# Antibody Fv variants against an Actinomycetes carrier domain-containing protein

The target, a carrier domain-containing protein from Actinomycetes (possibly a single domain of it): MTDTPSERPGADQIAAGVTAFLHERVKVTPDPEQDLFAAGLVSSMFAMELVVHLEREHDIVIAGPDLVLDNFRSVRRMTDLVLRLREEPVASGA

The starting antibody Fv: VH: EVQLVQSGAEVKKPGESLKISCKGSGYTFTDSIIGWVRQMPGKGLEWMGMILVGYDVSYYSEKFKVQVTISADKSISTAYLQWSSLKASDTAMYYCARNEPSESIYFDYWGQGTLVTVSS VL: DIVMTQTPLSLSVTPGQPASISCRSSQSFEEEVAQRLLHWYLQKPGQSPQLLIYELSNRFSGVPDRFSGSGSGTDFTLKISRVEAEDVGVYYCMQNQIVLITFGQGTKVEIK

Co-folded model of the target and the binder:
Amino acid sequence: MTDTPSERPGADQIAAGVTAFLHERVKVTPDPEQDLFAAGLVSSMFAMELVVHLEREHDIVIAGPDLVLDNFRSVRRMTDLVLRLREEPVASGA
Amino acid sequence: EVQLVQSGAEVKKPGESLKISCKGSGYTFTDSIIGWVRQMPGKGLEWMGMILVGYDVSYYSEKFKVQVTISADKSISTAYLQWSSLKASDTAMYYCARNEPSESIYFDYWGQGTLVTVSS
Amino acid sequence: DIVMTQTPLSLSVTPGQPASISCRSSQSFEEEVAQRLLHWYLQKPGQSPQLLIYELSNRFSGVPDRFSGSGSGTDFTLKISRVEAEDVGVYYCMQNQIVLITFGQGTKVEIK
């Protein structure tokens, strides 16, 4: 058993977390590939709530070109976004 | 009745700081988005950014994200737009506008505007 | 970023005649949900902007039925079936894609 707090969730764990958030807020459990916008499950306001949730849960910044509809279209898309953004290098050279 | 009342006109010099306000009434302020829109003299509307009041999270247009700070004080139902160092090019009318939660973001009620004049 | 281009930039209309204002986006809004991310505002002389049409085609409260919005893909239109003197001002389209909001550059409508 490791005592490290920095052990990060894998893709399946991220997807489960996003799915749990959707279930809590809108009472659905979509397939990972299901188009949430076409199904009417995500409005623009709720998409912004998803942005806030992902940023806080995974300690990432979602800004600029990543704030597009396609990145939030499904649980899989959001999972891929989180995985990519948490691996990005420090841009400001801190 | 929904109202957004902005602070009065400002005359400032380049390099000075400024914080203008937008007070909402007649609705649940914390359920809303407050946007800020610039209109330079004789020009069109430019979205500067907005705050999700309930989450205390601000989003900015790329053009403005290092130039201004958007914030809110939920206890007095007031949103703010502030500059740390004004430029003459900041001379403009500034509007706040609210979004009621819906399928999309549109601004149904607007403040009266705050004229900011920056000159030496 | 999505750029919204309005045409014409200025329009001079005889009272009682129709007017049509186009708004073209730099990105296609092919899905029905995405098409509803398009809104119209009117700024009358000396006034704050006011909401006219929201979510493509819905008239805001108090907006006369001579105003209508339509469109799909990259092309959106605001129509005024019979222009009246109080319709003078600058019309703006606006889009929102999640948090990215942009206005068109505006169309000034005048009475000739």

All structures and effects described here come from computation, and none has been measured experimentally.

## Round 1: Y to F at position H:55, S to L at H:102, E to D at H:103

H: and L: mark the binder's heavy and light chains, each numbered sequentially; target residues have no prefix. H:Y55 hydrogen-bonds to E49, lies against E49 and V52, and makes a backbone hydrogen bond with R56. H:S102 grazes S43 and M45, and H:E103 bonds to S44, backbone to backbone.

Predicted binding is reduced, and the variant cannot be placed reliably on the target. Losing the tyrosine hydroxyl beside charged residues may contribute, but the three effects cannot be separated.

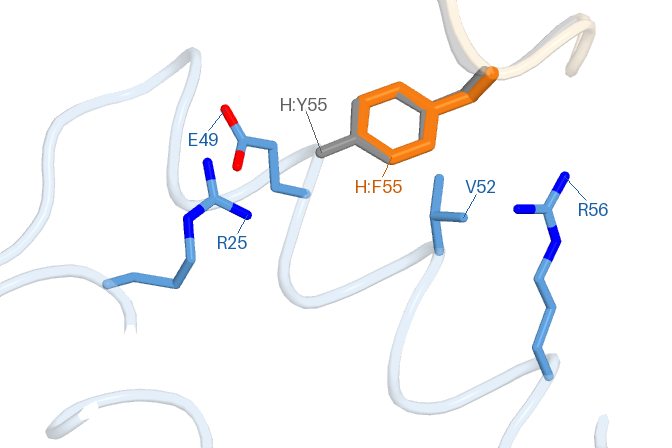
Y to F at position H:55 near R25, E49, V52 and R56, with the old side chain gray, the new one orange and target residues blue. In every panel, a dashed line is a polar contact in that particular model; the text follows the consensus of the predictions, so the two can differ.

## Round 2: S to E at position H:102

An acid replaces the serine that brushes S43 and M45. Predicted binding is unchanged. Glutamate meets the same pair just as lightly, so its charge probably finds no partner.

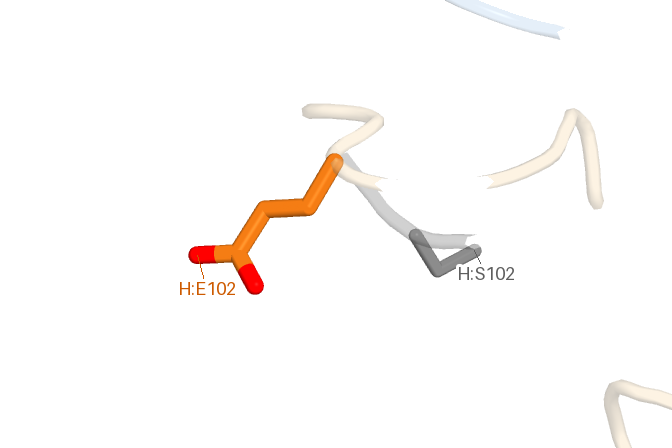
S to E at position H:102, with no target residue close enough to draw.

## Round 3: Y to H at position H:59, S to L at H:102, N to S at L:96

H:Y59 rests against M48, V51 and L67, H:S102 skims S43 and M45, and L:N96 hydrogen-bonds to S44.

Computed binding goes down sharply, and no dependable arrangement of the complex emerges. Histidine may cover the hydrophobic patch poorly, and serine at L:96 may be too short to reach S44, though neither is tested alone.

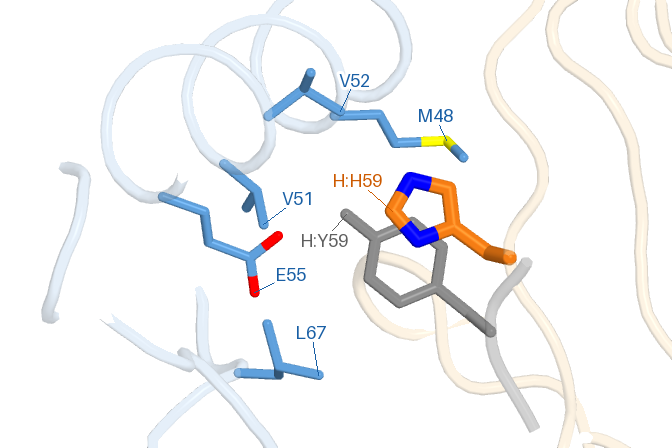
Y to H at position H:59, with M48, V51, V52, E55 and L67.

## Round 4: S to Q at position H:102

The serine at the fringe of S43 and M45 now becomes a longer, neutral amide. Predicted affinity holds steady. Glutamine makes the same faint contacts, while L:I98 loses touch with A47. Extra polar reach seems to add little here.

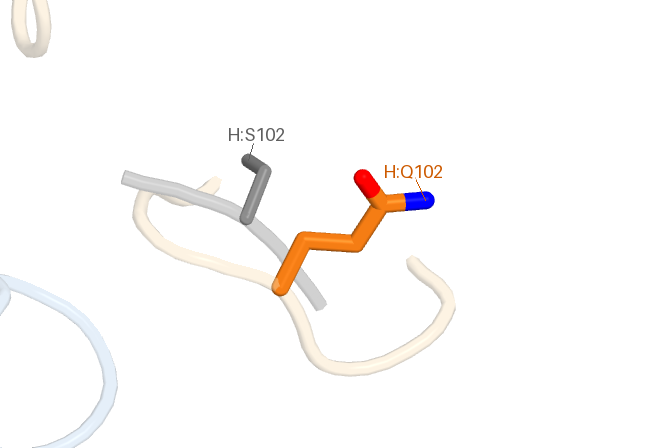
S to Q at position H:102, with no target residue within drawing distance.

## Round 5: E to D at position H:100, Q to I at L:35, I to M at L:98

H:E100 and L:Q35 have no lasting contact with the target, whereas L:I98 sits among A47, V68, L69 and F72.

Computed binding stays about level. The first two positions remain unengaged, and L:M98 keeps the isoleucine's partners and adds L67. Flexible, nonpolar methionine apparently suits this hydrophobic patch about equally well.

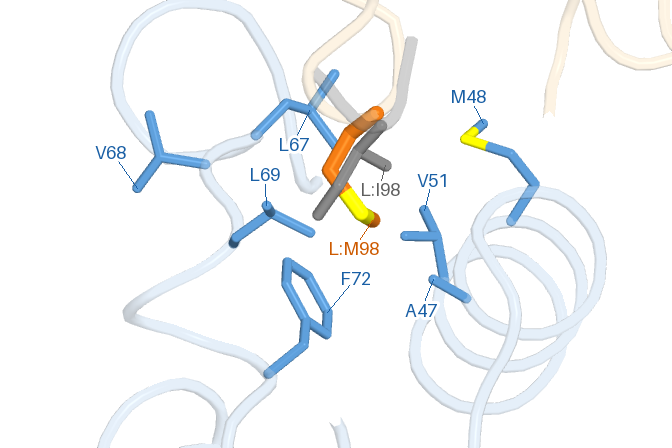
I to M at position L:98, among A47, M48, V51, L67, V68, L69 and F72.

## Round 6: I to W at position H:33, L to Y at H:52, I to T at L:98

H:I33 contacts M45 and M48, H:L52 also leans on M48, and L:I98 covers A47, V68, L69 and F72.

Predicted affinity falls steeply, and the binder's placement becomes uncertain. The large aromatics could crowd M48, while threonine offers the hydrophobic patch less nonpolar surface. Any of the three could be responsible.

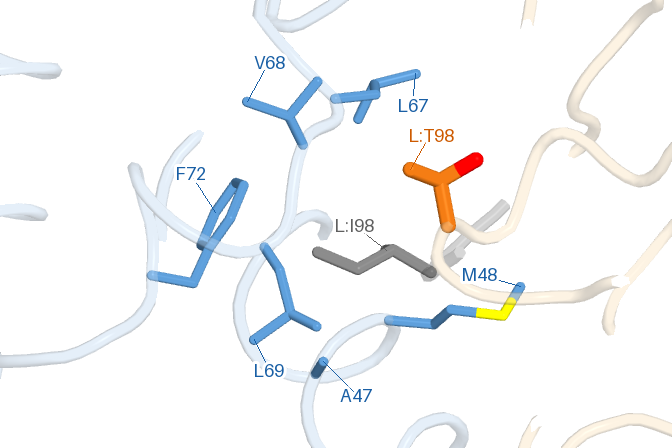
I to T at position L:98, with the variant overlaid on the earlier design's pose beside A47, M48, L67, V68, L69 and F72.

## Round 7: D to N at position H:31

This substitution removes the charge from a residue that only grazes M45. Predicted binding is essentially unchanged. Asparagine is equally peripheral, and L:I98 trades contact with A47 for F37. The charge at H:31 probably matters little.

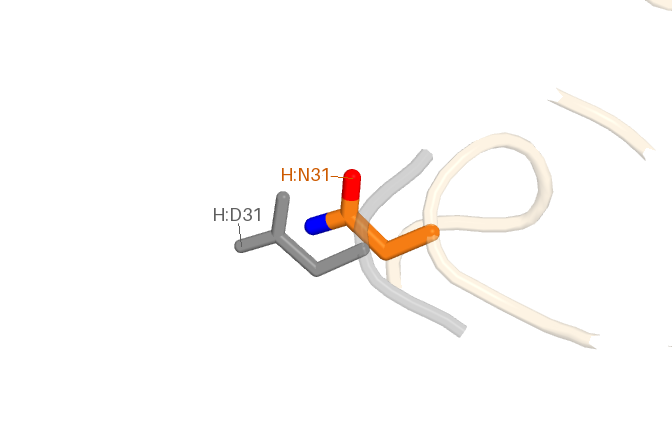
D to N at position H:31, with no target residue near enough to show.

## Round 8: E to I at position H:103, L to E at L:37, N to D at L:96

All three original residues meet S44: H:E103 through a backbone hydrogen bond, L:L37 through a glancing contact, and L:N96 through another hydrogen bond.

Computed binding goes down, with no trustworthy model of the new contacts. One possible cost is partly burying new acids beside a neutral serine, which cannot balance their charge.

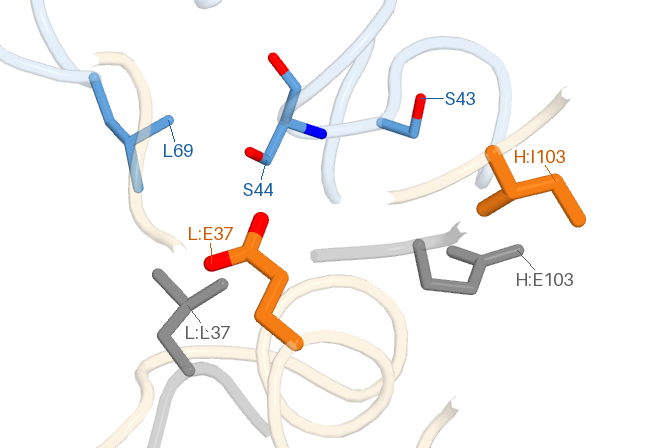
E to I at position H:103 and L to E at L:37, with S43, S44 and L69.

## Round 9: E to D at position H:103

The glutamate whose backbone bonds to that of S44 is shortened by one carbon. Predicted affinity stays about the same. Aspartate preserves that bond and adds another backbone hydrogen bond with S44. A main-chain interaction plausibly depends little on side-chain length.

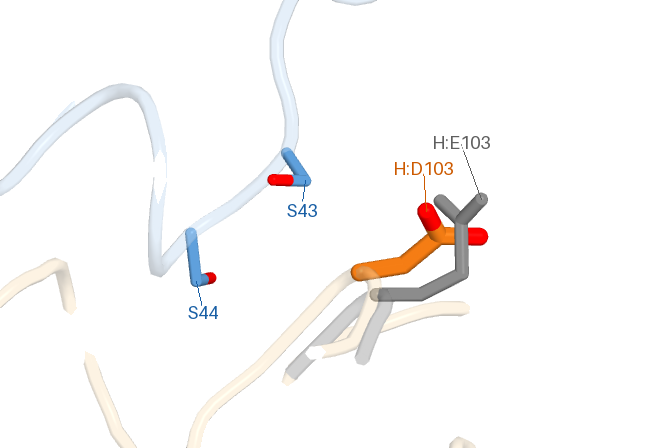
E to D at position H:103, beside S43 and S44.

## Round 10: Y to L at position H:55, E to A at H:103, A to G at L:34

H:Y55 engages E49, V52 and R56, H:E103 bonds to the S44 backbone, and L:A34 has no steady partner.

Predicted binding is reduced, and the modelled complex is too uncertain to interpret. Leucine lacks a polar tip for the charged surroundings of H:55, and glycine may loosen its loop, but neither explanation is isolated. The starting design is still the current lead.

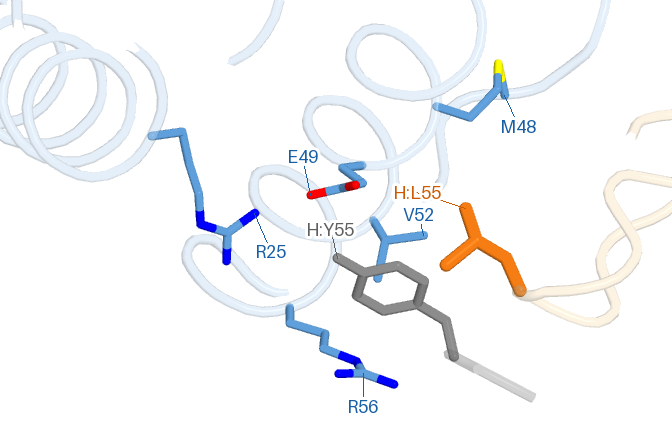
Y to L at position H:55, with R25, M48, E49, V52 and R56.

## Round 11: V to A at position L:99

The valine lying against M48 and L67 is trimmed to a methyl side chain. Predicted affinity rises, and this variant becomes the current lead.

Alanine keeps both partners. Elsewhere, H:Y59 gains contact with the target's E55, H:E62 hydrogen-bonds to the G64 backbone, and L:I98 reaches L67. The smaller residue probably lets the surrounding surfaces settle closer together.

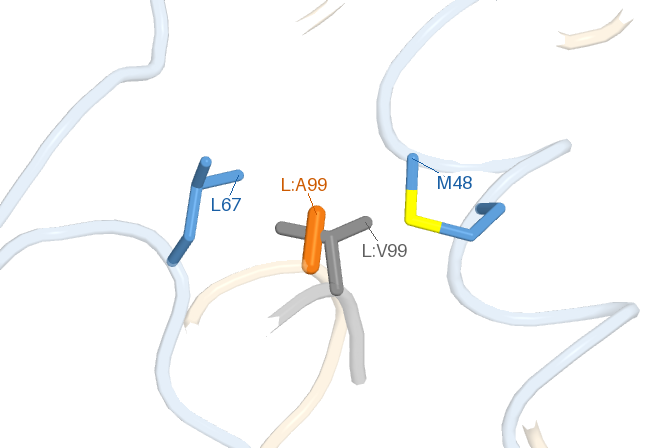
V to A at position L:99, next to M48 and L67.

## Round 12: E to D at position L:31, A to L at L:34, I to L at L:98

In the current lead, L:E31 forms a salt bridge with R73 but lies near the like charge of D35. L:A34 grazes L69, and L:I98 contacts L67, V68, L69 and F72.

Computed binding goes up, and all three substitutions are carried forward. L:D31 keeps the salt bridge without the close approach to D35. L:L34 and L:L37 now rest on L69, while L:L98 exchanges L69 for M48. The H:E62 bond to G64 disappears. Less repulsion and better hydrophobic coverage may both help, in unknown shares.

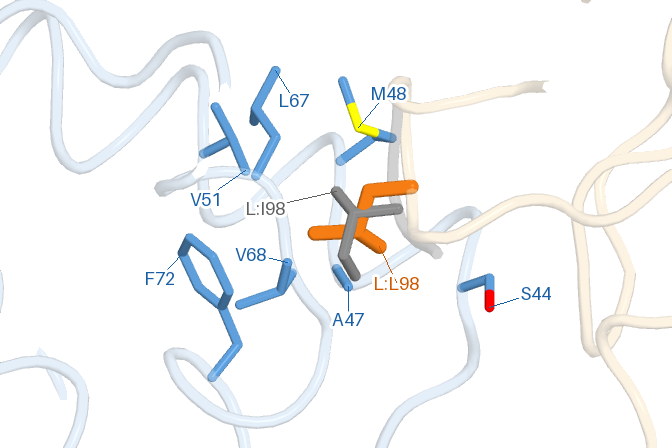
I to L at position L:98, with S44, A47, M48, V51, L67, V68 and F72.

## Round 13: V to P at position H:53, Y to E at H:55, I to S at H:105

H:V53 has no stable target contact, and H:I105 lightly meets S44 and M48. In the current lead, H:Y55 hydrogen-bonds to R25, lies against E49 and V52, and has its backbone bond with R56.

Predicted binding is improved, making this the current lead. H:E55 forms salt bridges with R25 and R56 while retaining the V52 contact and the backbone bond. H:P53 stays unengaged and H:S105 peripheral. H:I33 gains contact with M48, and H:M50 and H:N99 with M45, although H:Y59 loses the target's V51 and E55. Pairing with the arginines plausibly outweighs repulsion from nearby E49, but the other substitutions may also help by reshaping their loops.

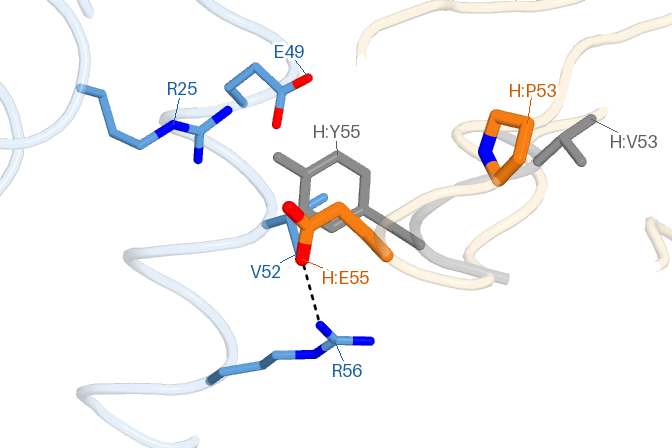
Y to E at position H:55 and V to P at H:53, with R25, E49, V52 and R56.

## Round 14: D to E at position H:56, P to M at H:101, L to Y at L:98

H:D56 brushes R56. H:P101 rests on M45 and has a backbone hydrogen bond with S43, while L:L98 nestles among A47, M48, L67, V68, L69 and F72.

Predicted affinity falls by a wide margin, so the current lead stays. H:E56 has no steady contact, and H:M101 keeps the S43 bond but shifts from M45 to E49. L:Y98 retains the leucine's partners, yet L:Q97 loses its bond to the L69 backbone and L:A99 moves from M48 to L67. These changes hardly explain so large a drop. A bulky, polar-tipped ring may fit the patch poorly, or the heavy-chain loop may need proline's rigidity.

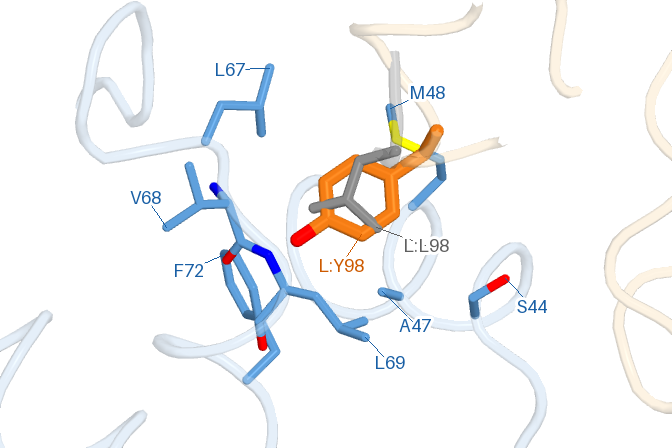
L to Y at position L:98, among S44, A47, M48, L67, V68, L69 and F72.

## Round 15: D to Q at position H:56, P to A at H:101, S to F at H:105

H:D56 skims R56, H:P101 engages S43 and M45, and H:S105 sits at the edge of S43, S44 and M45.

Computed binding goes down, and the substitutions are not kept. H:Q56 has no lasting partner, H:A101 loses the S43 bond and only grazes M45, and H:F105 presses against S44. H:M50 and H:N99 let go of M45, and H:E55 loses its salt bridge with R25, although H:Y59 gains the target's V51, V52 and E55. A looser hold on M45 and R25 is a likely cause, though it cannot be traced to one substitution.

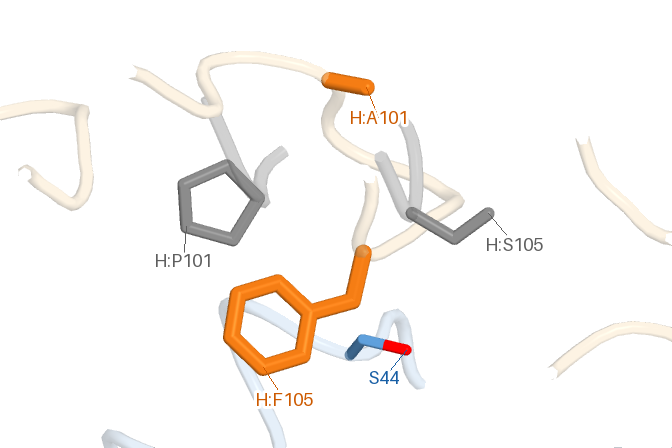
P to A at position H:101 and S to F at H:105 beside S44, with the old binder overlaid on the new pose.

## The resulting design

The best design is that of round 13, with predicted binding far above the start. It carries H:P53, H:E55, H:S105, L:D31, L:L34, L:L98 and L:A99.

Its sequence: VH: EVQLVQSGAEVKKPGESLKISCKGSGYTFTDSIIGWVRQMPGKGLEWMGMILPGEDVSYYSEKFKVQVTISADKSISTAYLQWSSLKASDTAMYYCARNEPSESSYFDYWGQGTLVTVSS VL: DIVMTQTPLSLSVTPGQPASISCRSSQSFEDEVLQRLLHWYLQKPGQSPQLLIYELSNRFSGVPDRFSGSGSGTDFTLKISRVEAEDVGVYYCMQNQLALITFGQGTKVEIK

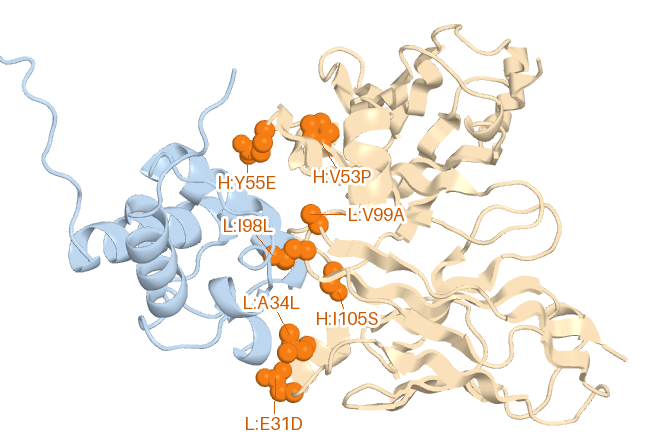
The whole final complex, with the target pale blue, the binder pale orange and side chains that differ from the start as orange spheres.

## What this target wants from a binder

The predictions favor a hydrophobic center of moderately sized side chains. H:I33, H:M50, H:L52 and H:Y59 gather around M48, while H:M50, H:N99, H:P101 and H:F107 cover M45. Leucines at L:34 and L:37 meet L69, and a nonpolar, nonaromatic residue at L:98 spans the patch that includes L67, V68 and F72. Beside it, a small alanine at L:99 gives the only predicted gain traced to a single substitution.

At the rim, the models favor acids facing arginines: glutamate at H:55 for R25 and R56, and aspartate at L:31 for R73, clear of D35. Hydrogen bonds involving backbone atoms tie H:P101 and H:S104 to S43, L:R36 to F37, and L:Q97 to L69. The polar replacements tried alone at H:31, H:102 and H:103 make little difference.

The predictions disfavor variants with large aromatics at H:33, H:52, H:105 or L:98, threonine at L:98, nonpolar residues at H:55, new light-chain acids near S44, or the loss of H:Y59, H:P101 or L:N96. Each of these cautions comes from combined substitutions, so it applies more firmly to the combination than to any one residue.